Nanobody design against a YlxR domain-containing protein

The target is a YlxR domain-containing protein from Chloroflexota, and the sequence used here may be a single domain of it. The site covers its C-terminal helix and tail, together with a nearby helix and loop residues.

Target sequence: MKHTRPKHVPERTCIGCREIRPKRELIRIVRTESGGVEIDQTGKRSGRGAYLCKAKTCWEAGLKKEHLDRALRMKIAAEDRRRMAQYGETLPG

Starting binder, a 120-residue nanobody (VHH): DVQLVESGGGLVQAGGSLRLSCAASGFELKKTPMYWGRQAPGKGREWVSGIAVDSVFSAYASSVKGRFTISRDNAKNTLYLQMNNLKPEDTALYYCARRIRKKKKRKSYWGQGTQVTVSS

Here is the predicted structure of the unmutated complex.
């Protein structure tokens, strides 16, 4: 690339490292209508989302304290927090 | 005494399939995240796939997503990598790995690897 004029490639901030990246390079965690959280692997689920790099260190940082809670405007249940941490353990870094 | 032993590699034509196995001993596979990596000739190690402790989640490098599947059988203490639609660029030494935290450092343990060669 590296310059084109791609107005169709949105960018998002990783809540772990605070870097701005193309949305496709990030993993979306979405607030569900049932009041939980899920990994949105397609990026097409409706609802409020938060984004993290595809790196374990960003997931560790993003899941600390209330970073994810604030991004999703919800209190994350312990079970959901555990599941998100387990997903992060699958990633490189 | 931790040991990881990979097997199932070989020579296969492009488009073919192989299933790799990684027999683990000295620890319980179910209690740790597990990974597959590979190293092509003259290149550094590349992460291929990882699987969570409860096996609910798995992740893949973009170059293999949709073609490779990581899984494990906790009763047999064995990790697997099903590789479909193989391409010449998949040629590499494939190894399984575990990552542990030891005090203030993460440490990875790798097996010796199993060679996969994909001919065109």
């Amino acid at each position: 690339m590296k310059h084109t004029r791609p107005k169709h490639v949105p960018e998002r901030t990783c809540i772990g490292c605070r870097e701005i990246r193309p949305k496709r390079e990030l993993i979306r965690i979405v607030r569900t209508e049932s009041g939980g959280v899920e990994i949105d692997q397609t990026g097409k689920r409706s609802g409020r989302g938060a984004y993290l790099c595809k790196a374990k260190t960003c997931w560790e940082a993003g899941l600390k304290k209330e970073h994810l809670d604030r991004a999703l405007r919800m209190k994350i249940a312990a079970e959901d927090r555990r599941r998100m941490a387990q997903y992060g353990e699958t990633l490189p870094g | 005494d931790v040991q990881l032993v990979e097997s199932g590699g070989g020579l296969v034509q492009a488009g073919g399939s192989l299933r790799l196995s990684c027999a683990a001993s000295g620890f319980e596979l179910k209690k740790t995240p597990m990974y597959w990596g590979r190293q092509a000739p003259g290149k550094g190690r590349e992460w291929v796939s990882g699987i969570a402790v409860d096996s609910v989640f798995s992740a893949y490098a973009s170059s293999v997503k949709g073609r490779f599947t990581i899984s494990r059988d906790n009763a047999k203490n064995t990790l697997y990598l099903q590789m479909n639609n193989l391409k010449p660029e998949d040629t590499a030494l494939y190894y399984c790995a575990r990552r542990i935290r030891k005090k203030k450092k993460r440490k990875s343990y790798w097996g010796q690897g199993t060679q996969v060669t994909v001919s065109s």

Numbering runs sequentially along each chain and follows no antibody scheme. The target's helices supply K56, E60, R83, Q86, Y87, E89 and T90 to the site, and its loops supply Q41, K54, L91, P92 and G93. Nothing here is measured; every structure and outcome is predicted.

In the starting binder, P33 of CDR1 rests against target E89, while Y35 hydrogen-bonds to the E89 backbone and leans on target T90. Framework W47 meets target P92, and F57 of CDR2 lies across target R83, Q86 and Y87. In CDR3, R99 hydrogen-bonds to the backbone of target L91, and R106 forms a salt bridge with target E60. Both arginines sit near the like charge of target K56. Each variant is made from the working design, meaning the best so far, and is compared with it.

Variant 1. F57I, in CDR2, ranks worse than the starting design and is not kept. The phenylalanine ring covers target R83, Q86 and Y87, whereas with the smaller, branched isoleucine the binder cannot be placed reliably on the target. The starting interface may be too marginal to spare the ring's surface, but there are no dependable new contacts to check this against.

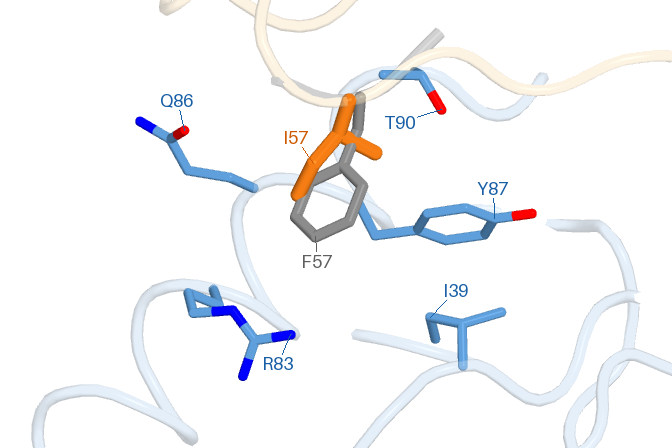
F57I beside target I39, R83, Q86, Y87 and T90, with the old side chain in gray, the new one in orange and target residues in blue. The close-ups each come from a single predicted structure, whose polar contacts are dashed; the description keeps to bonds found in a majority of the models.

Variant 2. With S108F, in CDR3, predicted binding is far stronger, and this variant becomes the working design. Neither the serine nor the phenylalanine holds a steady contact with the target in these models, so direct contacts do not explain the gain. One possibility is that the large hydrophobic ring helps settle CDR3 into a shape that suits the site.

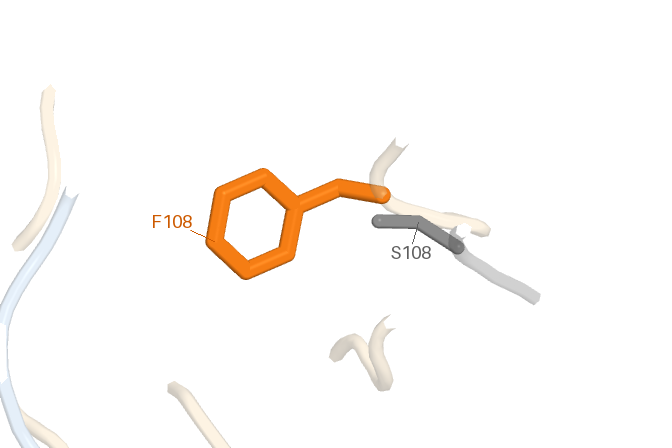
S108F, with no target residue near enough to be drawn.

Variant 3. The CDR2 mutation D54H leaves the ranking about where it was, and D54 stays. The aspartate only grazes target Q86, and the histidine makes no lasting contact. Exchanging a negative charge for a mostly neutral ring seems to matter little at this edge of the interface.

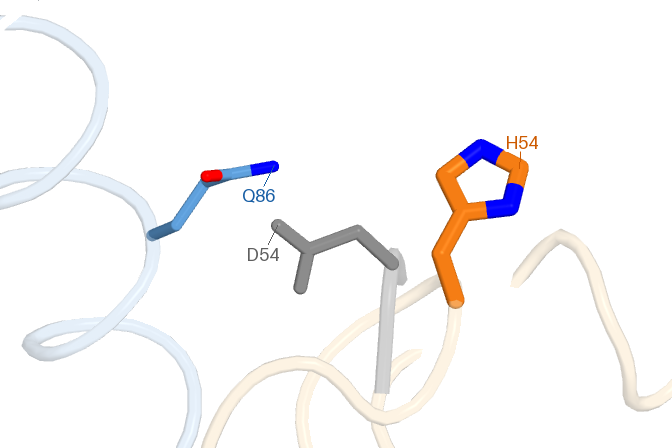
D54H, shown with target Q86.

Variant 4. R106I, in CDR3, scores below the working design and is dropped. Isoleucine removes the positive charge near target K56, but it also gives up the salt bridge to target E60 and finds no steady contact of its own. Relief from repulsion apparently does not pay for losing a polar partner for the glutamate.

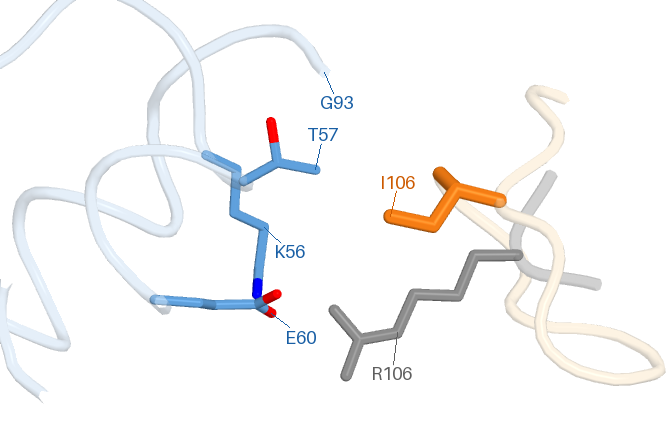
R106I and target K56, T57, E60 and G93.

Variant 5. With S58Y, in CDR2, the modelled interface deteriorates, so serine is retained. Both side chains make only glancing contact with target Y87 and T90, which leaves the loss unexplained. The ring adds bulk without adding packing against the target, and it may be awkward for the surrounding binder residues to accommodate.

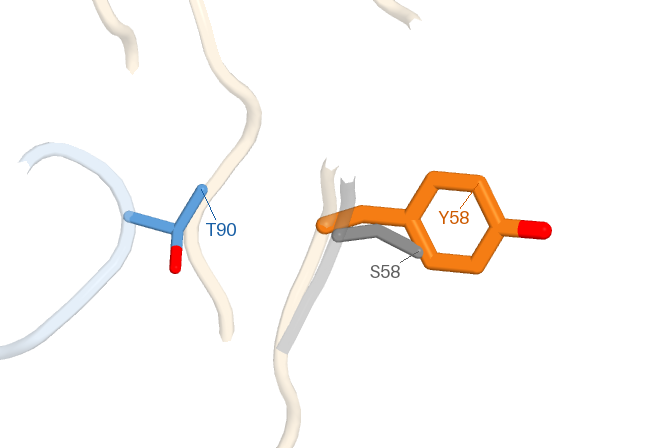
S58Y next to target T90.

Variant 6. A59L, also in CDR2, weakens predicted binding and is not carried forward. Alanine lightly brushes target Y87, T90 and L91, while leucine reaches further and presses against target I27, K54 and L91. Other contacts shift too: binder A52 and D54 now lie against target Y87, D54 hydrogen-bonds to it, and binder F57 loses target R83. The larger side chain may push CDR2 into a less favorable seating, a reminder that added contacts need not make a better interface.

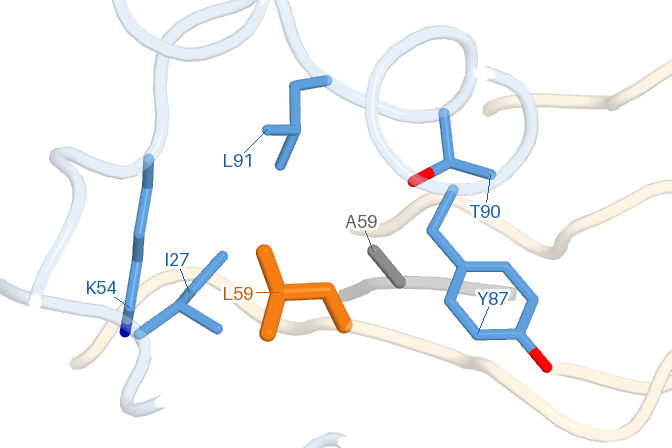
A59L among target I27, K54, Y87, T90 and L91.

Variant 7. Y35D, in CDR1, ranks far worse, and the tyrosine stays. Y35 hydrogen-bonds to the backbone of target E89 and lays its ring against E89 and T90; with aspartate, the model finds no dependable arrangement of the complex. Aspartate is much shorter, lacks the ring and would bring a negative charge toward a glutamate. Any of these could contribute, and the size of the loss suggests that Y35 is an anchor.

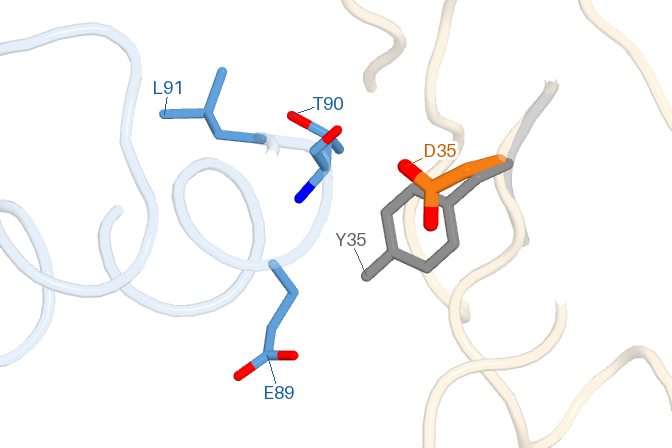
Y35D, overlaid on the earlier design's pose, with target E89, T90 and L91.

Variant 8. F57Y, in CDR2, scores about level with the working design and is not adopted. Tyrosine keeps the ring's contacts with target R83, Q86 and Y87 and adds a hydrogen bond to R83. That bond brings no clear benefit, perhaps because it only replaces bonds that both groups would otherwise make with water.

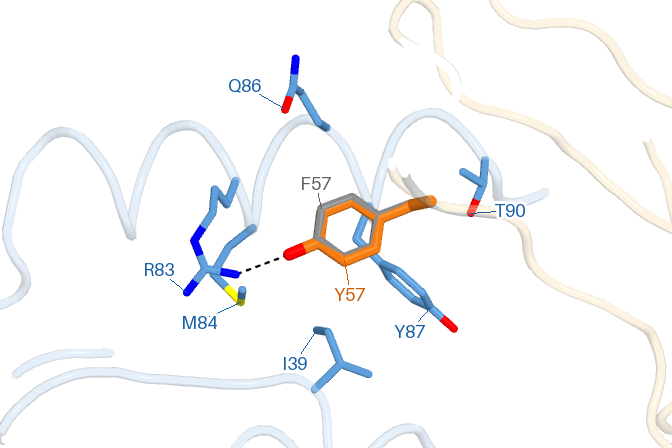
F57Y with target I39, R83, M84, Q86, Y87 and T90.

Variant 9. F57I, now made in the design carrying F108, ranks better and joins the working design. Isoleucine gives up target R83 but stays against Q86 and Y87. Meanwhile binder A52 gains packing with target Q86, and binder A59 with target Y87, which suggests that the smaller side chain lets CDR2 sit closer to the helix. The same mutation ranks worse in variant 1, and the two backgrounds differ only by S108F. Its predicted effect therefore depends on a residue in another loop, possibly because F108 steadies the complex enough for CDR2 to adjust.

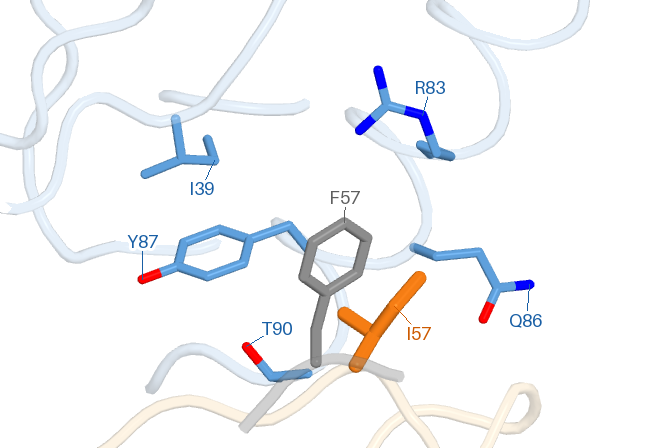
F57I, shown with target I39, R83, Q86, Y87 and T90.

Variant 10. With R106Y, in CDR3, the modelled interface improves, and the mutation is kept alongside F108 and I57. Arginine pairs with target E60 at the price of a like charge beside target K56. Tyrosine still engages E60, now by a hydrogen bond, and lies against K56, while binder R99 gains a hydrogen bond to the backbone of target E89. Isoleucine in variant 4 also removes the charge yet ranks worse, so the likely advantage of tyrosine is that it suits both target residues, offering a hydroxyl to the glutamate and a neutral ring to the lysine.

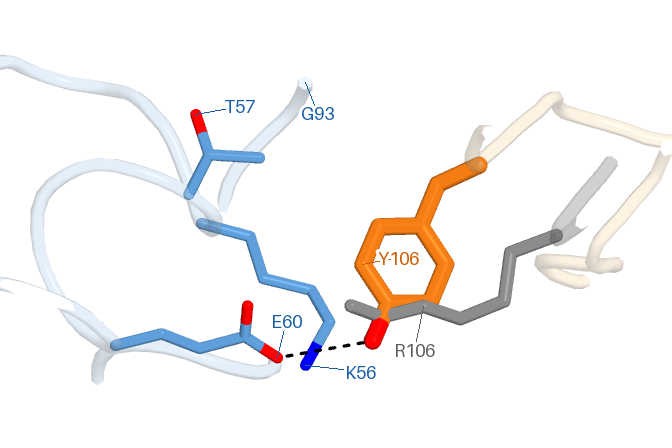
R106Y and target K56, T57, E60 and G93.

Variant 11. The CDR2 mutation A52S gives weaker predicted binding and is set aside. The alanine methyl sits against target Q86, whereas serine only skims Q86 and T90. Binder D54 exchanges its backbone hydrogen bond to Q86 for another hydrogen bond to the same residue, and binder P33 loses its packing with target E89. A hydroxyl may fit this small packing position poorly and disturb the seating of nearby residues.

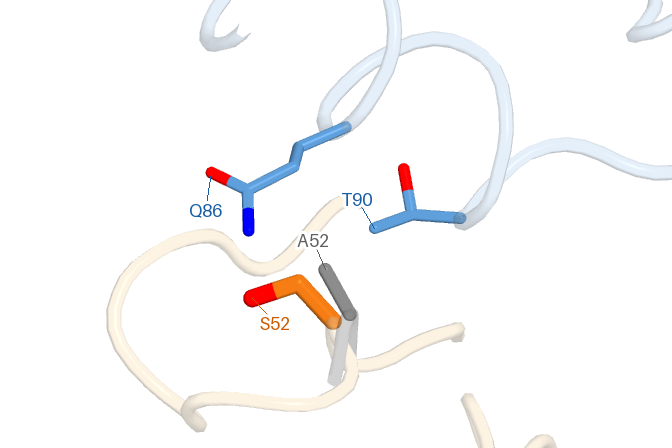
A52S beside target Q86 and T90.

Variant 12. E28T, in CDR1, makes no appreciable difference to the ranking, and E28 remains. Neither residue has a persistent contact with the target, which probably explains why the negative charge can be removed without consequence.

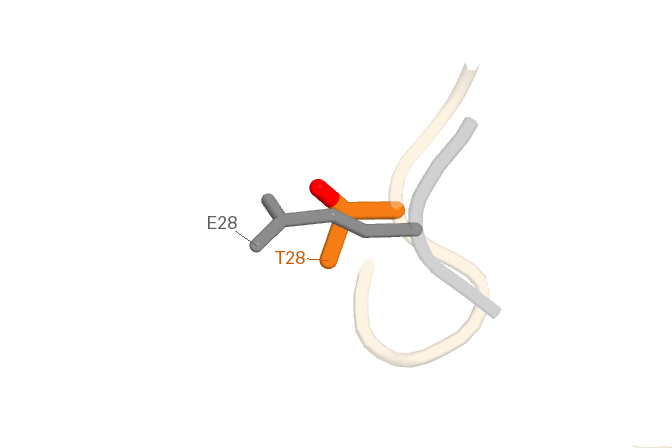
E28T, with no target residue within drawing distance.

Variant 13. With S58T, in CDR2, predicted binding is essentially unchanged, and the working design keeps serine. Threonine brushes target Y87 and T90 just as serine does. Taken with variant 5, this suggests that the position tolerates an extra methyl more readily than a whole ring, and profits from neither.

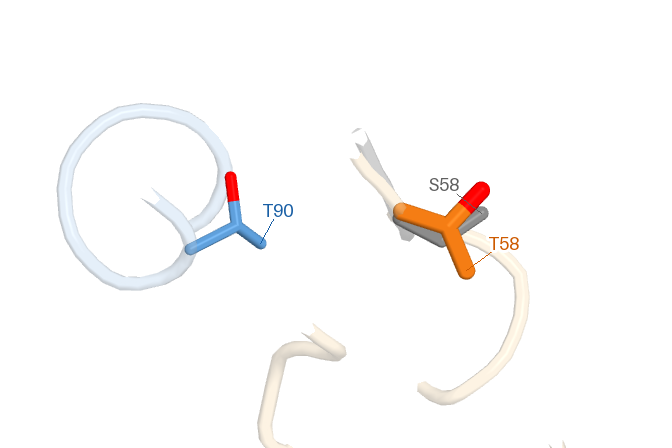
S58T next to target T90.

Variant 14. G50L, at the start of CDR2, scores far below the working design and is discarded. Glycine makes slight contact with target T90, and the leucine variant yields no trustworthy placement on the target. Because glycine has no side chain, it plausibly leaves room for the end of the target helix, room that leucine would occupy.

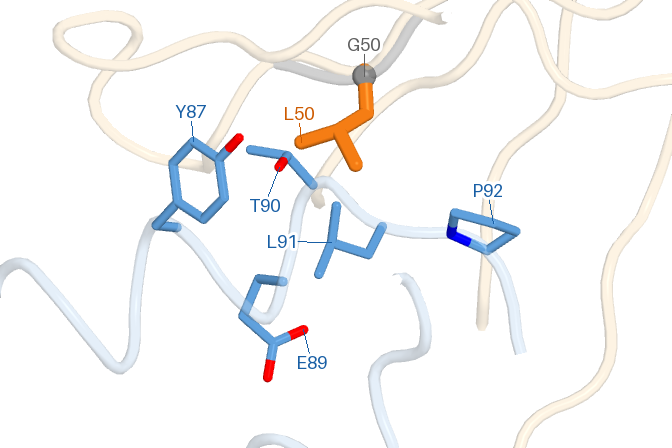
G50L, overlaid on the earlier design's pose, with target Y87, E89, T90, L91 and P92.

Variant 15. G50Y, at the same position, ranks far worse, so glycine stays. The light contact with target T90 again gives way to a complex too uncertain to interpret. An aliphatic side chain and an aromatic one with a polar tip fare alike, which points to bulk as the probable cause, although a need for glycine's backbone flexibility cannot be excluded.

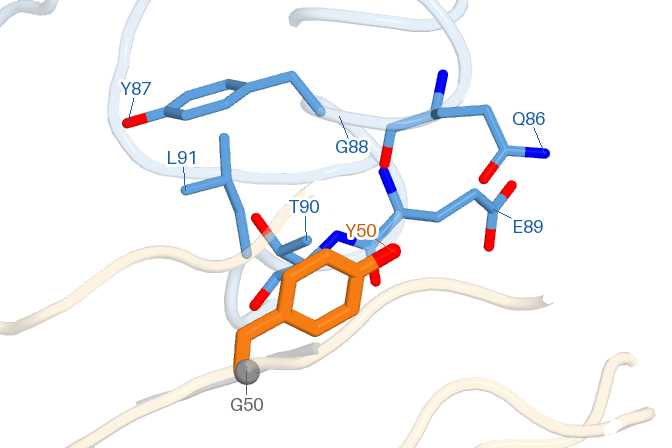
G50Y, overlaid on the earlier design's pose, with target Q86, Y87, G88, E89, T90 and L91.

Variant 16. K30S, in CDR1, ranks on a par with the working design and is not taken up. Neither lysine nor serine engages the target steadily. As at binder position 28, the charge on this stretch of the loop appears to contribute little.

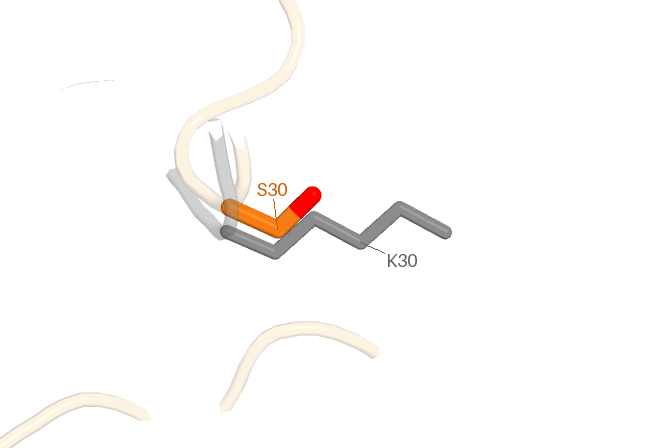
K30S, with no target residue close enough to appear.

Variant 17. With A59H, in CDR2, the modelled interface deteriorates sharply, and alanine is retained. In the working design, A59 nestles against target Y87. Histidine instead hydrogen-bonds to Y87 and contacts target L91, but two framework hydrogen bonds disappear: binder W47 to the backbone of target T90, and binder S62 to target K54. As with leucine in variant 6, a larger residue seems to win local contacts at the expense of the wider fit.

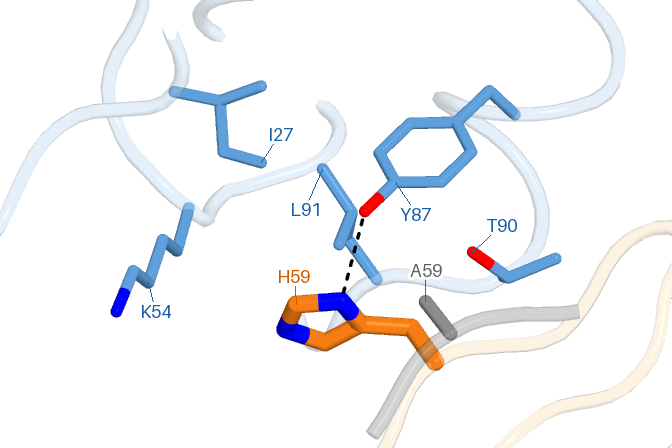
A59H among target I27, K54, Y87, T90 and L91.

Variant 18. I57L, in CDR2, scores below the working design, which keeps isoleucine. Both isomers lie against target Q86 and Y87, and the only contact lost is the backbone hydrogen bond between binder D54 and target Q86. That loss alone may not explain the result. Isoleucine branches closer to the backbone than leucine does, and its shape may simply fit this part of the helix better.

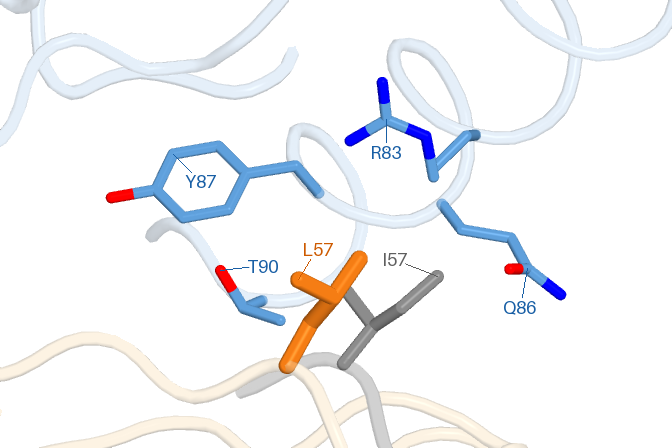
I57L beside target R83, Q86, Y87 and T90.

Variant 19. L29F, in CDR1, leaves predicted binding about the same and is not kept. Neither side chain holds a contact with the target. Elsewhere, target Q86 loses both its packing with binder A52 and its backbone hydrogen bond with binder D54. Since the ranking holds, those contacts are unlikely to be the whole explanation for variants 11 and 18.

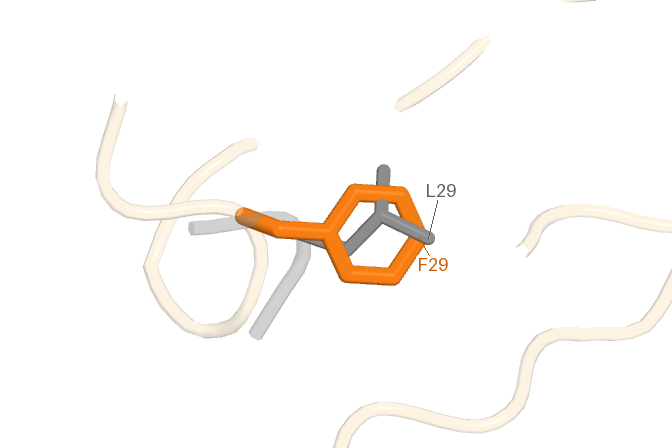
L29F, with no target residue near enough to be shown.

The best design overall is variant 10, which carries S108F, F57I and R106Y. It ranks far better than the starting design, and its interface is predicted with confidence.

Final sequence: DVQLVESGGGLVQAGGSLRLSCAASGFELKKTPMYWGRQAPGKGREWVSGIAVDSVISAYASSVKGRFTISRDNAKNTLYLQMNNLKPEDTALYYCARRIRKKKKYKFYWGQGTQVTVSS

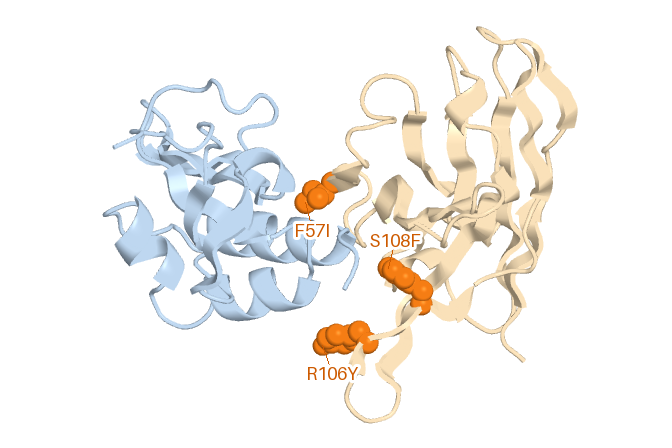
The whole final complex, with the target in pale blue, the binder in pale orange and the side chains changed by F57I, R106Y and S108F as orange spheres.

The predictions favor a binder that fits closely against the target's last helix and hydrogen-bonds to the backbone running into its tail. In the final model, binder Y35 bonds to the backbone of target E89, W47 to that of target T90, and R99 to those of target E89, L91 and G93. Binder P33 adds packing with target E89, and binder S62 bonds to target K54. Of these binder positions only 35 is tested, and there tyrosine is strongly preferred to aspartate.

In CDR3, the models favor a neutral aromatic hydrogen-bond donor at 106, able to lie against target K56 while reaching target E60. They also strongly favor phenylalanine over serine at 108. That ring rests on target P92 in the final model, although it shows no such steady contact when first introduced. In CDR2, position 57 suits a hydrophobic side chain against target Q86 and Y87, with isoleucine the best of those tried once F108 is present.

Around these contacts, the predictions favor keeping the binder's small residues small: glycine at 50, alanine at 52 and 59, and serine or threonine at 58. The mutations tried at 28, 29, 30 and 54 change little. The changes to avoid are bulk at 50, 58 or 59, a hydroxyl at 52, a short acidic residue at 35, and a side chain at 106 that leaves target E60 without a polar partner.